The starting design is an antibody Fv modelled against a DUF488 domain-containing protein from Ktedonobacterales.

Target: MSGRVYLLGYAAPGAAGQLEQWMADTSVVLVDIRLAARSRWMREWNKGWLVKRWGDRYVHESRLGNVNYQDRRQPIAICDLPGGLAVVTDLLSQDRSVVLLCACADESLCHRRVVAEALASLET

Starting Fv: VH: DVQLVESGGGLVQPGGSRKLSCAASGFTFSNYNMHWVRQAPEMGLEWVAYISSNEDYTYYGDTVKGRFTISRDNPKNTLFLQMTSLRSEDTAMYYCARSNYEEGQNLWQIDYWGQGTSVTVSS VL: NIMLTQSPSSLAVSAGERVTMSCKSTQSLLLKLLKQNPLAWYQQKPGQSPKLLIYWASTRASGVPDRFTGSGSGTDFTLTINSVQPEDLAVYYCHQYLVGYTFGGGTKLEIK

Here is the predicted structure of the unmutated complex.
């Protein structure tokens, strides 16, 4: 696999600009790993908007979502990690890069880190 | 009691086709991701295919991709494997298998297997 | 692709002996944030389908005797049977469910 994995939380400062920079490479796919692909306050991160902007380069993979995303007291629970990862690994095998999208600003405590850790096991 | 009962195996010629079925009972079938796993005679286990609980996603092992199709009928609690372009190396016992599931938990492992149905590809 | 290598391929022991078998992964299975290793062990007795013994590397499935112990993390995993019983005659498979679904080649346990 020669494709790269980028991590993006849309609550982070400059997230929109960073996404545009990565997506300038037409081989890059935006993989939305939120359980629910919507933002109450930032409409440009709703699924409808992202589909309109990116077309078939946007994929919502809810099986990689944190089923406990509405209650931060609960541990991170990924709906179907191995099942959801098959979409991402297929893209990487085609020499495409992916941007993993979630909401959180702090990736160290976000479920996107769990997904990234699983994918990193393949890079060696 | 969780039960998975495979059927539809038998003898088939190379290049032929066969459809396997797995009847599920004792659990809410539509909540669970399902697999086929096979075992050639005196060999180890080989994962064959996965289908998501809502039928939207299917994945295949490299050795069967393009030739096998996994599907399910949730109202009838039935899993299927449509096999085409069969080869002698597809000769195996075929197991229906269930991924564990509990809401809000990290449970992804296969927890129950059927008894298997045998497919023999021979001229 | 994550490959699993089991060793030894076979062994024979007397009832009551302690056995240890190995499963090595080509990549780390450790999910550090979850503190989990999605690795399972299955027992397949002659003429039977596989049965889940261990998941998350060290959690015993319901009804599995406590003589079966799973251990390890990252790339190196071990199944131990502390006092082998005649009914433990089987092939034992490790299985990873992190990325894809792969099985080790199996370890055949025979009772002398």
């Amino acid at each position: 696999m020669s494709g790269r994995v980028y991590l993006l939380g849309y609550a982070a400062p400059g997230a929109a600009g960073q996404l545009e920079q990565w997506m300038a490479d037409t081989s890059v796919v935006l993989v939305d790993i939120r359980l629910a692909a919507r933002s109450r306050w930032m409409r440009e991160w709703n699924k409808g908007w992202l589909v309109k902007r990116w077309g078939d380069r946007y994929v919502h993979e809810s099986r990689l979502g944190n089923v406990n995303y509405q209650d931060r007291r609960q541990p991170i629970a990924i709906c179907d990690l191995p099942g959801g990862l098959a979409v991402v690994t297929d893209l990487l095998s085609q020499d495409r890069s992916v941007v993993l999208l979630c909401a959180c600003a702090d990736e160290s405590l976000c479920h996107r880190r769990v997904v990234a850790e699983a994918l990193a096991s393949l890079e060696t | 009691d969780v039960q998975l009962v495979e059927s539809g195996g038998g003898l088939v010629q190379p290049g032929g086709s066969r459809k396997l079925s797995c009847a599920a009972s004792g659990f809410t079938f539509s909540n669970y991701n399902m697999h086929w796993v096979r075992q050639a005679p005196e060999m180890g286990l080989e994962w064959v295919a996965y289908i998501s609980s809502n039928e939207d996603y299917t994945y295949y092992g490299d050795t069967v991709k393009g030739r096998f199709t996994i599907s399910r009928d949730n109202p009838k609690n039935t899993l299927f494997l449509q096999m085409t372009s069969l080869r002698s190396e597809d000769t195996a016992m075929y197991y229906c298998a269930r991924s564990n599931y509990e809401e809000g938990q990290n449970l992804w492992q296969i927890d129950y297997w059927g008894q298997g149905t045998s497919v023999t590809v021979s001229s | 692709n994550i490959m699993l290598t089991q060793s030894p391929s076979s062994l024979a022991v007397s009832a009551g002996e302690r056995v240890t078998m190995s499963c090595k992964s080509t990549q780390s299975l450790l999910l550090k944030l979850l503190k989990q290793n999605p690795l399972a062990w299955y027992q397949q007795k002659p003429g039977q389908s596989p049965k889940l013994l261990i998941y998350w590397a060290s959690t015993r499935a319901s009804g599995v005797p406590d003589r079966f112990t799973g251990s390890g993390s990252g790339t190196d995993f071990t199944l131990t049977i502390n006092s082998v019983q005649p009914e433990d005659l089987a092939v034992y498979y490790c299985h990873q469910y992190l990325v894809g679904y792969t099985f080790g080649g199996g370890t055949k346990l025979e009772i002398k």

Binder residues carry H: or L: and are numbered sequentially along each chain, not by an antibody scheme. Unprefixed residues belong to the target. All structures and binding effects here are computed, and none has been measured.

The heavy chain's CDR-H1 and CDR-H2 meet Arg63, Asp80 and Gly83, while CDR-H3 hydrogen-bonds to the backbone of the loop around Ile76 and Ile78. The light chain's leucine-rich CDR-L1 and its CDR-L3 cover the helical surface from Val114 to Leu122. Each trial modifies the best design so far, called the parent.

## Trial 1: H:Asp56Lys and H:Tyr57His

In CDR-H2, H:Asp56 has no regular contact with the target, and H:Tyr57 rests against Arg63. The predicted verdict on this variant is beneficial, so it becomes the parent.

The histidine still meets Arg63 and the lysine stays free, leaving the gain unexplained by contacts. Swapping a negative charge for a positive one might suit nearby Glu61, but neither replacement is tested alone.

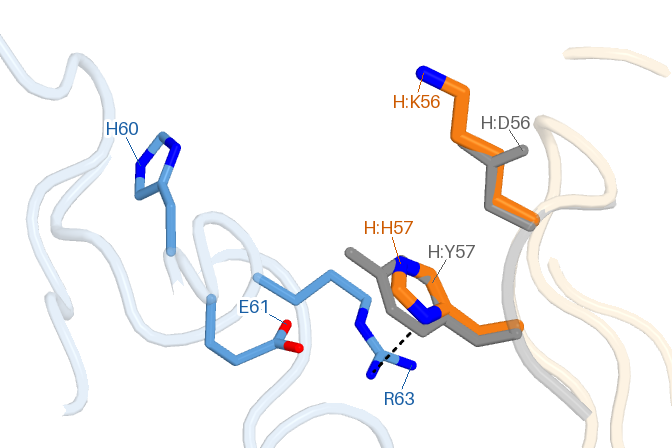
H:Tyr57His and H:Asp56Lys near His60, Glu61 and Arg63, with old side chains gray, new ones orange and target residues blue. Each close-up shows one of several predicted models, with close polar atoms joined by dashes; the discussion ignores those that don't recur across predictions.

## Trial 2: H:Gly104Leu and L:Leu98Phe

H:Gly104 in CDR-H3 grazes Val67, Asn68 and Ala77, and L:Leu98 in CDR-L3 sits against Ala118. The model flags a large possible affinity loss, and the parent stays.

H:Leu104 finds no lasting partner. L:Phe98 spreads over Leu85, Ala118 and Leu122, but H:Tyr59 loses its hydrogen bond to Arg63, H:Tyr50 leaves Gly83 and L:Gln27 leaves Ser121. The added bulk may shift the whole Fv.

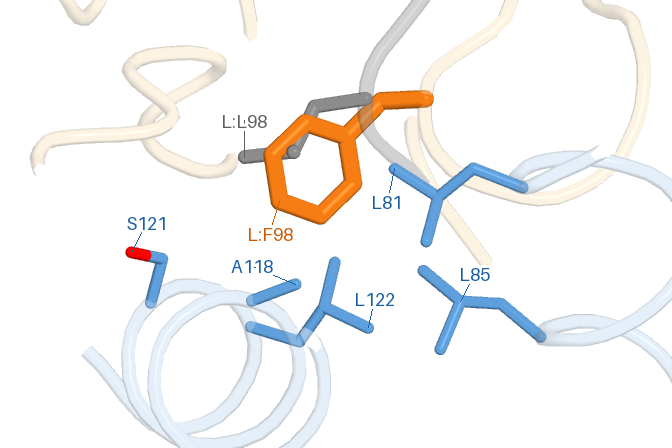
L:Leu98Phe beside Leu85, Ala118 and Leu122.

## Trial 3: L:Leu98Tyr and L:Val99Met

These CDR-L3 neighbors touch Ala118 and Leu122, respectively. In the prediction, the variant behaves as a compromised binder and is set aside.

The tyrosine reaches Leu85 and Leu122 and hydrogen-bonds to the Ala118 backbone, while the methionine moves to Leu85 and Thr89. The same three contacts disappear as in trial 2, suggesting that enlarging this loop costs fit elsewhere.

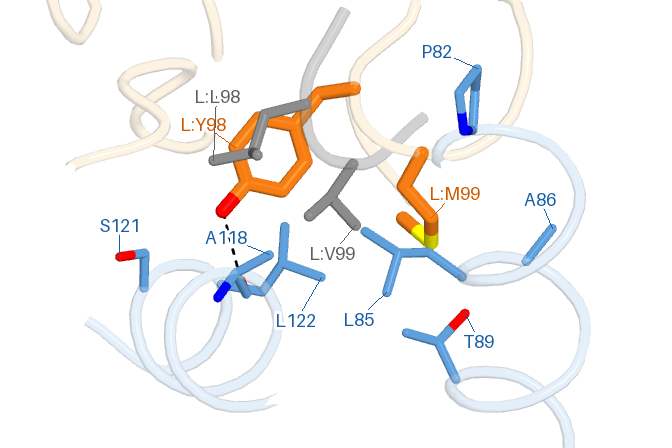
L:Leu98Tyr and L:Val99Met near Leu85, Thr89, Ala118 and Leu122.

## Trial 4: H:Gly104Asp and L:Ser28Arg

H:Gly104 skims Val67, Asn68 and Ala77, and L:Ser28 in CDR-L1 just reaches Ser121. The computed outcome against the parent is a large loss.

Both new side chains remain peripheral. Two backbone hydrogen bonds appear elsewhere, but the bond from H:Tyr59 to Arg63 goes again. Both substitutions of H:Gly104 accompany large losses, so the loop may need glycine's flexibility, though each comes with another change.

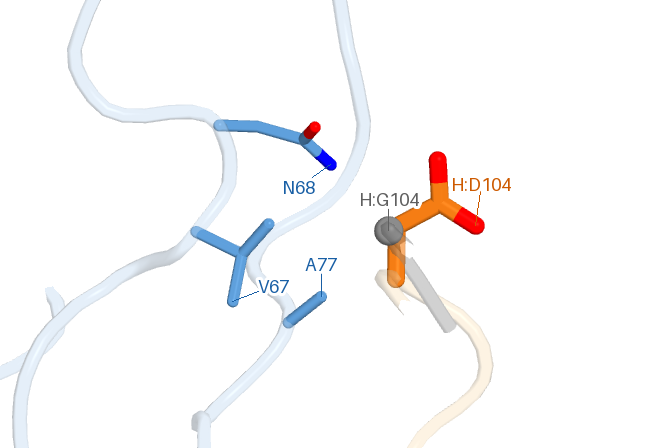
H:Gly104Asp beside Val67, Asn68 and Ala77.

## Trial 5: L:Leu31Ile, L:Leu98Phe and L:Tyr101Trp

L:Leu31 nestles against Leu81 and Ala118, L:Leu98 also meets Ala118, and L:Tyr101 lies on Pro82. One would expect this variant to bind more weakly than the parent, which is kept.

Both larger rings gain neighbors: Leu81 and Ser121 for the phenylalanine, Gly83 for the tryptophan. L:Ile31, however, only brushes the target. Branching closer to the backbone may keep it from filling leucine's space.

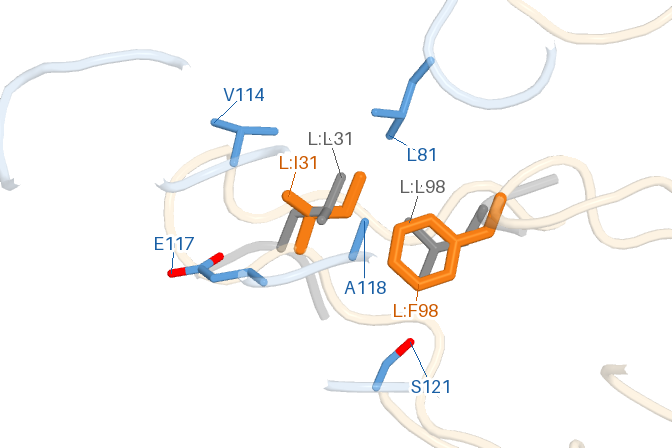
L:Leu98Phe and L:Leu31Ile around Leu81, Val114, Ala118 and Ser121.

## Trial 6: H:Trp108Glu and L:Tyr101Arg

H:Trp108 in CDR-H3 covers Leu81 and Pro82 and hydrogen-bonds to the Ile78 backbone. L:Tyr101 shares Pro82. The modelled verdict is strongly detrimental.

The variant cannot be placed reliably, so there are no new contacts to read. Putting two charges where rings covered a nonpolar patch probably removes a central anchor.

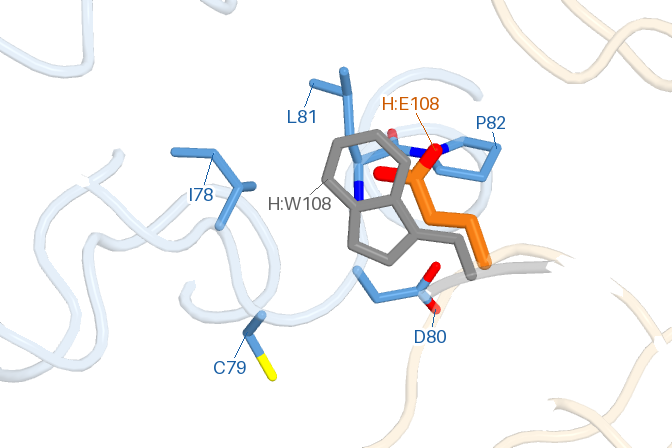
H:Trp108Glu overlaid on the parent's pose, near Ile78, Leu81 and Pro82.

## Trial 7: H:Tyr50Arg, L:Leu31Pro and L:Tyr97Glu

H:Tyr50 hydrogen-bonds to Arg63 and Asp80 and lies against Gly83. L:Leu31 contacts Leu81 and Ala118, while L:Tyr97 grazes Pro82. The prediction flags a severe possible drop in affinity.

Again no dependable binding mode emerges. Arginine could be repelled by Arg63, and proline could distort CDR-L1, but the three effects cannot be separated.

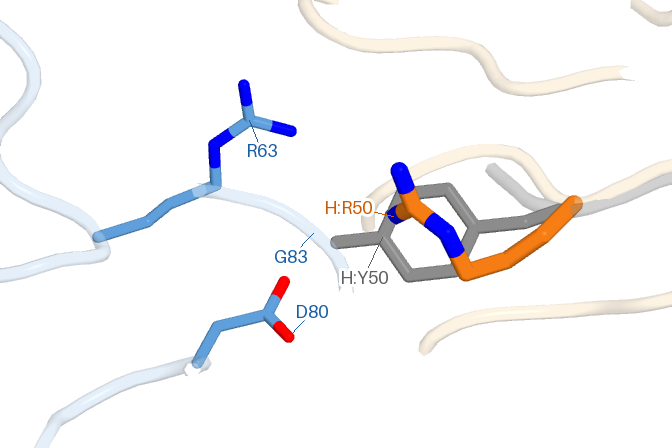
H:Tyr50Arg near Arg63, Asp80 and Gly83.

## Trial 8: L:Lys32Gly and L:Leu33Val

Both CDR-L1 residues hydrogen-bond to Glu117 through their backbones. The lysine also leans on Glu117, and the leucine on Val114. The variant is predicted to behave as the parent's equal and is not carried forward.

Both backbone bonds survive, and the valine touches Arg113 as well as Val114. Glu117 seems to be held mainly by the loop's main chain, making the lysine's charge dispensable.

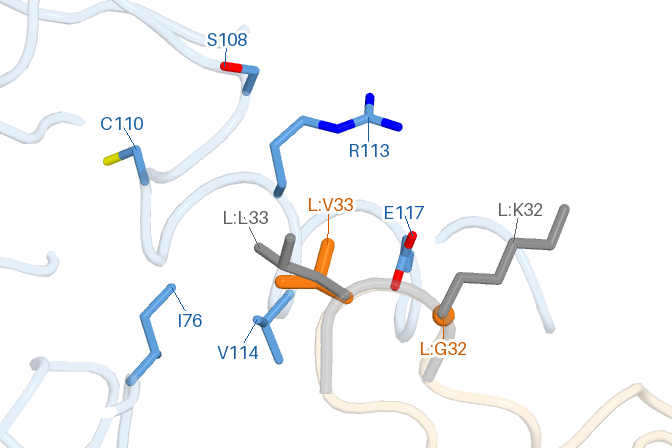
L:Leu33Val and L:Lys32Gly beside Arg113, Val114 and Glu117.

## Trial 9: H:Tyr50Ser and L:Tyr101Arg

H:Tyr50 bridges Arg63 and Asp80, and L:Tyr101 covers Pro82. Relative to the parent, the predicted result is a heavy loss.

The model finds no trustworthy pose. Serine is probably too short to make the bridge, and arginine is a poor cover for proline. Since L:Tyr101Arg also appears in trial 6, it could underlie both results.

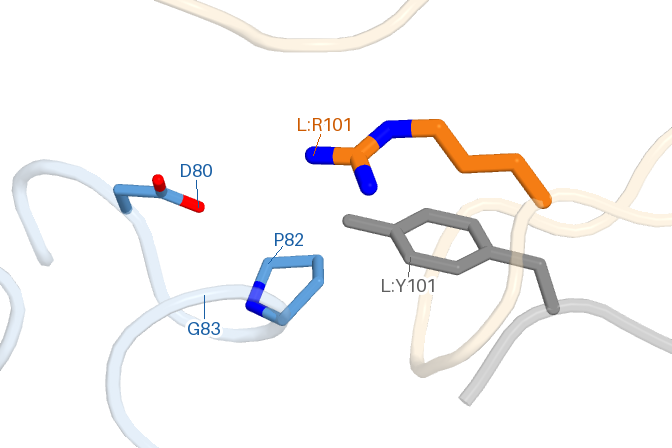
L:Tyr101Arg near Asp80, Pro82 and Gly83.

## Trial 10: H:Tyr101Gly and H:Gln105Lys

In CDR-H3, H:Tyr101 has no consistent target partner, and H:Gln105 lightly touches Ala77 and Ile78. This variant is expected to bind more tightly and becomes the parent.

H:Lys105 lays its chain against Val67 and Ala77, and H:Gly101 just reaches Cys79. H:Asn106 gains a main-chain hydrogen bond with Ile78, while H:Trp108 adds a bond to the Cys79 backbone and contact with Asp80. Together, the replacements appear to let CDR-H3 settle closer along the target loop.

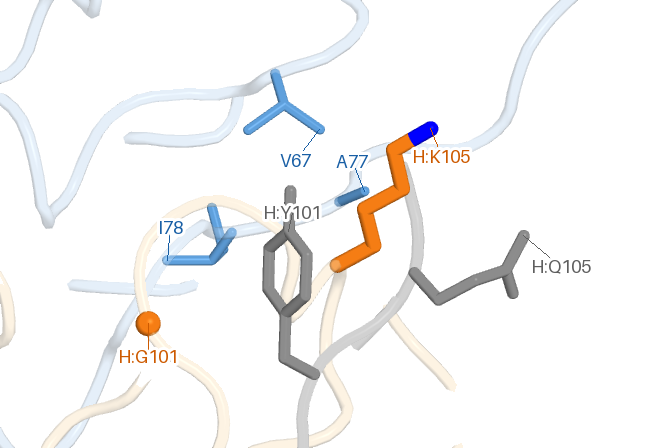
H:Gln105Lys and H:Tyr101Gly with Val67, Ala77 and Ile78.

## Trial 11: H:Asn31Ser and L:Lys32Ser

H:Asn31 in CDR-H1 makes no lasting contact, and L:Lys32 bonds to Glu117 through its backbone. The computed verdict is inconsequential, so the parent stands.

H:Ser31 stays free. L:Ser32 adds a side-chain hydrogen bond to Glu117, but L:Leu33 loses its backbone bond there, which may amount to an even trade.

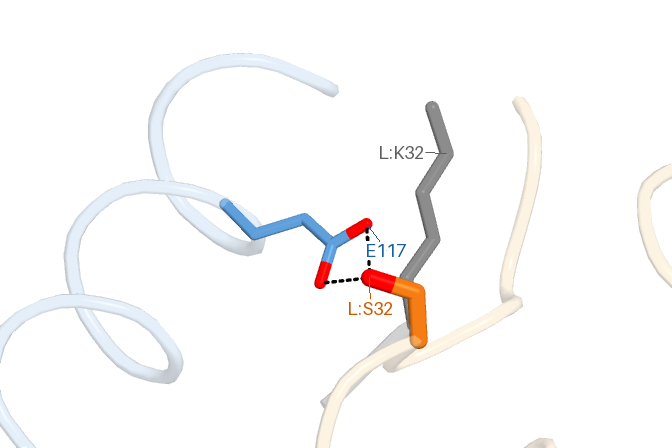
L:Lys32Ser beside Glu117.

## Trial 12: H:Asn33Gly, H:Gly101Leu and L:Leu98Tyr

H:Asn33 hydrogen-bonds to Asp80, H:Gly101 skims Cys79, and L:Leu98 meets Ala118. The model flags a steep possible affinity loss.

H:Gly33 gives up the Asp80 bond, and H:Leu101 puts a nonpolar group against that acid. L:Tyr98 repeats its contacts from trial 3, while both H:Tyr50 and H:Tyr59 lose their bonds to Arg63. The extra packing apparently cannot pay for the broken polar network.

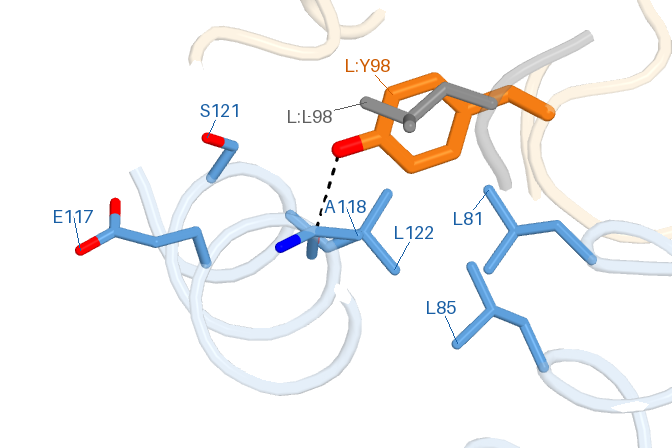
L:Leu98Tyr near Leu85, Ala118 and Leu122.

## Trial 13: L:Leu34Ile and L:Tyr101Asp

L:Leu34 in CDR-L1 rests on Ile76 and Val114, and L:Tyr101 on Pro82. The variant is modelled as a poorer binder than the parent.

Isoleucine keeps both contacts. Aspartate lets go of Pro82, and H:Tyr59 loses its hold on Arg63 and Gly83, making the missing ring the likelier cause.

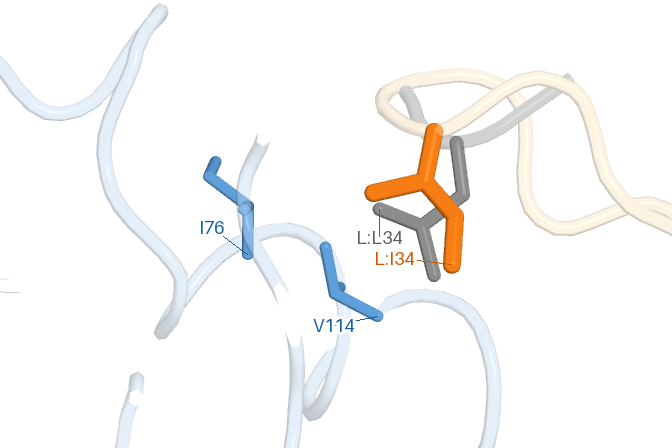
L:Leu34Ile with Ile76 and Val114.

## Trial 14: L:Gln27Val, L:Leu33Met and L:Val99Ala

L:Gln27 lies against Ser121, and L:Val99 against Leu122. L:Leu33 touches Ile76 and Val114 and bonds to Glu117 through its backbone. The predicted outcome is a gain, and this becomes the parent.

L:Met33 keeps those contacts and adds Leu109, Cys110 and Arg113. L:Ala99 still meets Leu122, while L:Val27 only brushes Ser121 and Thr124. Methionine's long, flexible chain plausibly fills a recess that leucine cannot reach, although the gain belongs to all three together.

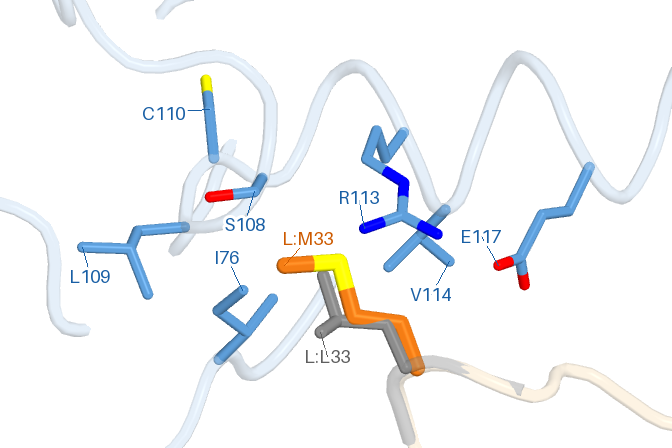
L:Leu33Met among Ile76, Leu109, Cys110, Arg113 and Val114.

## Trial 15: H:Lys105Ser and L:Leu31Arg

H:Lys105 lies along Val67 and Ala77, and L:Leu31 sits among Leu81, Val114 and Ala118. One would expect this variant to bind far more weakly than the parent.

Its placement is too uncertain to assign contacts. Arginine would probably bury a charge in a hydrophobic patch, and serine lacks lysine's reach.

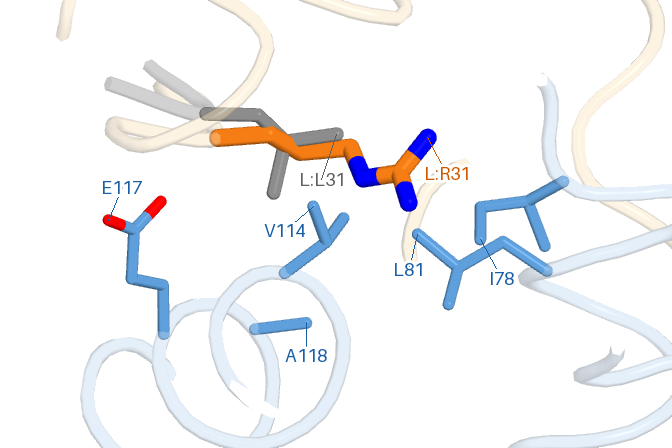
L:Leu31Arg overlaid on the parent's pose, near Leu81, Val114 and Ala118.

## Trial 16: H:Tyr59Phe and L:Leu34Gln

H:Tyr59 hydrogen-bonds to Arg63 and the Gly83 backbone, with its ring against Gly83 and Ala86. L:Leu34 contacts Ile76 and Val114. The predicted verdict is sharply detrimental.

Lacking the hydroxyl, H:Phe59 retains only Ala86. L:Gln34 turns toward Ala77 and bonds to the Ile78 backbone, while H:Lys105 loses both its contacts and H:Asn106 its bond to Ile76. The glutamine may be competing with CDR-H3 for the target loop.

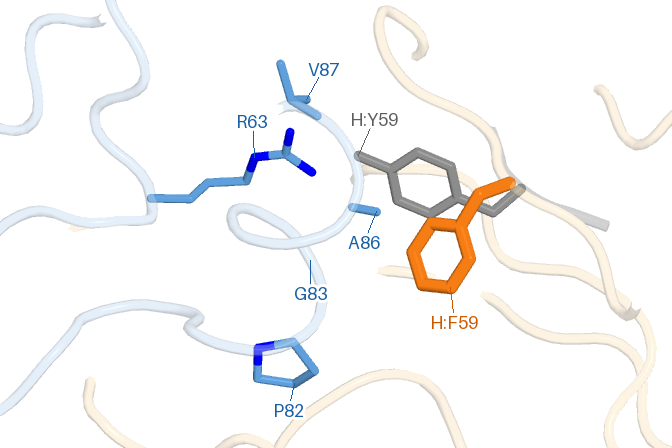
H:Tyr59Phe near Arg63, Gly83 and Ala86.

## Trial 17: L:Val27Leu, L:Leu34Phe and L:Tyr97Ile

L:Val27 grazes Ser121 and Thr124, L:Leu34 meets Ile76 and Val114, and L:Tyr97 just reaches Pro82. The model flags a major possible affinity loss, and the parent stays.

L:Leu27 now contacts Leu122 and Thr124, L:Phe34 adds Ile78, and L:Ile97 remains marginal. Meanwhile, L:Leu31 leaves Val114, H:Lys105 leaves Ala77 and H:Tyr50 leaves Gly83. The larger side chains may be crowding out their neighbors.

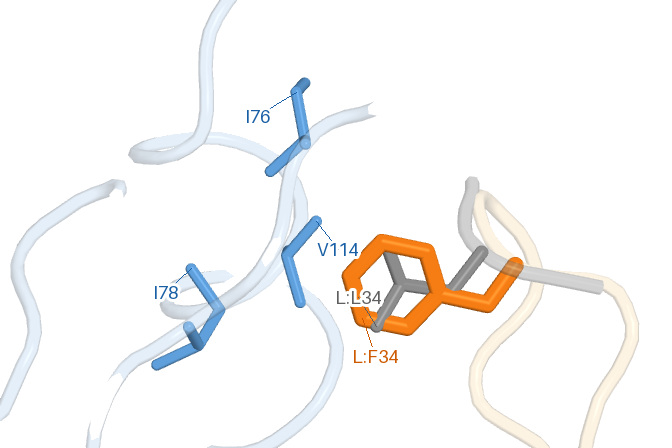
L:Leu34Phe with Ile76, Ile78 and Val114.

## The resulting design

The best design comes from trial 14 and carries H:Asp56Lys, H:Tyr57His, H:Tyr101Gly, H:Gln105Lys, L:Gln27Val, L:Leu33Met and L:Val99Ala. It is predicted to bind far better than the start, with a confidently modelled interface.

Final Fv: VH: DVQLVESGGGLVQPGGSRKLSCAASGFTFSNYNMHWVRQAPEMGLEWVAYISSNEKHTYYGDTVKGRFTISRDNPKNTLFLQMTSLRSEDTAMYYCARSNGEEGKNLWQIDYWGQGTSVTVSS VL: NIMLTQSPSSLAVSAGERVTMSCKSTVSLLLKMLKQNPLAWYQQKPGQSPKLLIYWASTRASGVPDRFTGSGSGTDFTLTINSVQPEDLAVYYCHQYLAGYTFGGGTKLEIK

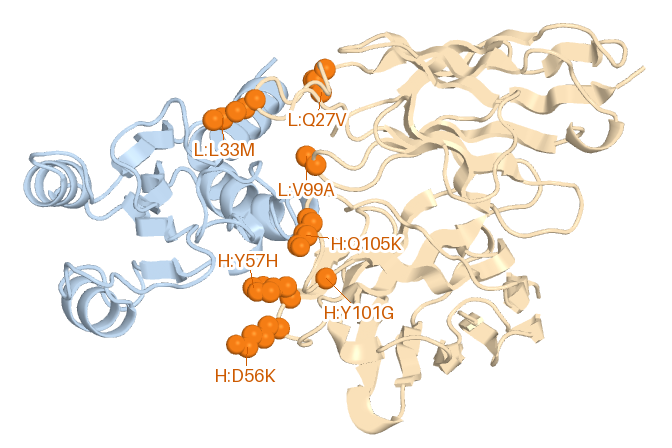
The whole final complex, with the target pale blue, the binder pale orange and side chains that differ from the start as orange spheres.

## What this target wants

Every trial combines replacements, so single-position preferences are inferences. Around Arg63, Asp80 and Gly83, the predictions favor a hydrogen-bonding network of H:Asn33, H:Tyr50 and H:Tyr59, with the hydroxyls intact. Leu81 and Pro82 favor aromatic cover from H:Trp108 and L:Tyr101. The backbone from Ile76 to Cys79 is best met by H:Asn106 and H:Trp108, in a loop with glycines at H:101 and H:104 and a long side chain at H:105.

On the light chain, they favor leucines at L:31, L:34 and L:98, methionine at L:33 reaching toward Leu109 and Cys110, and a small residue at L:99. Glu117 is served by the CDR-L1 backbone, leaving the L:32 side chain fairly free to vary.

The predictions disfavor charged or polar groups on the hydrophobic patches, and bigger rings at L:34 or L:98. Those rings add local contacts, but every variant carrying one is predicted to bind more weakly, often with contacts lost elsewhere in the interface.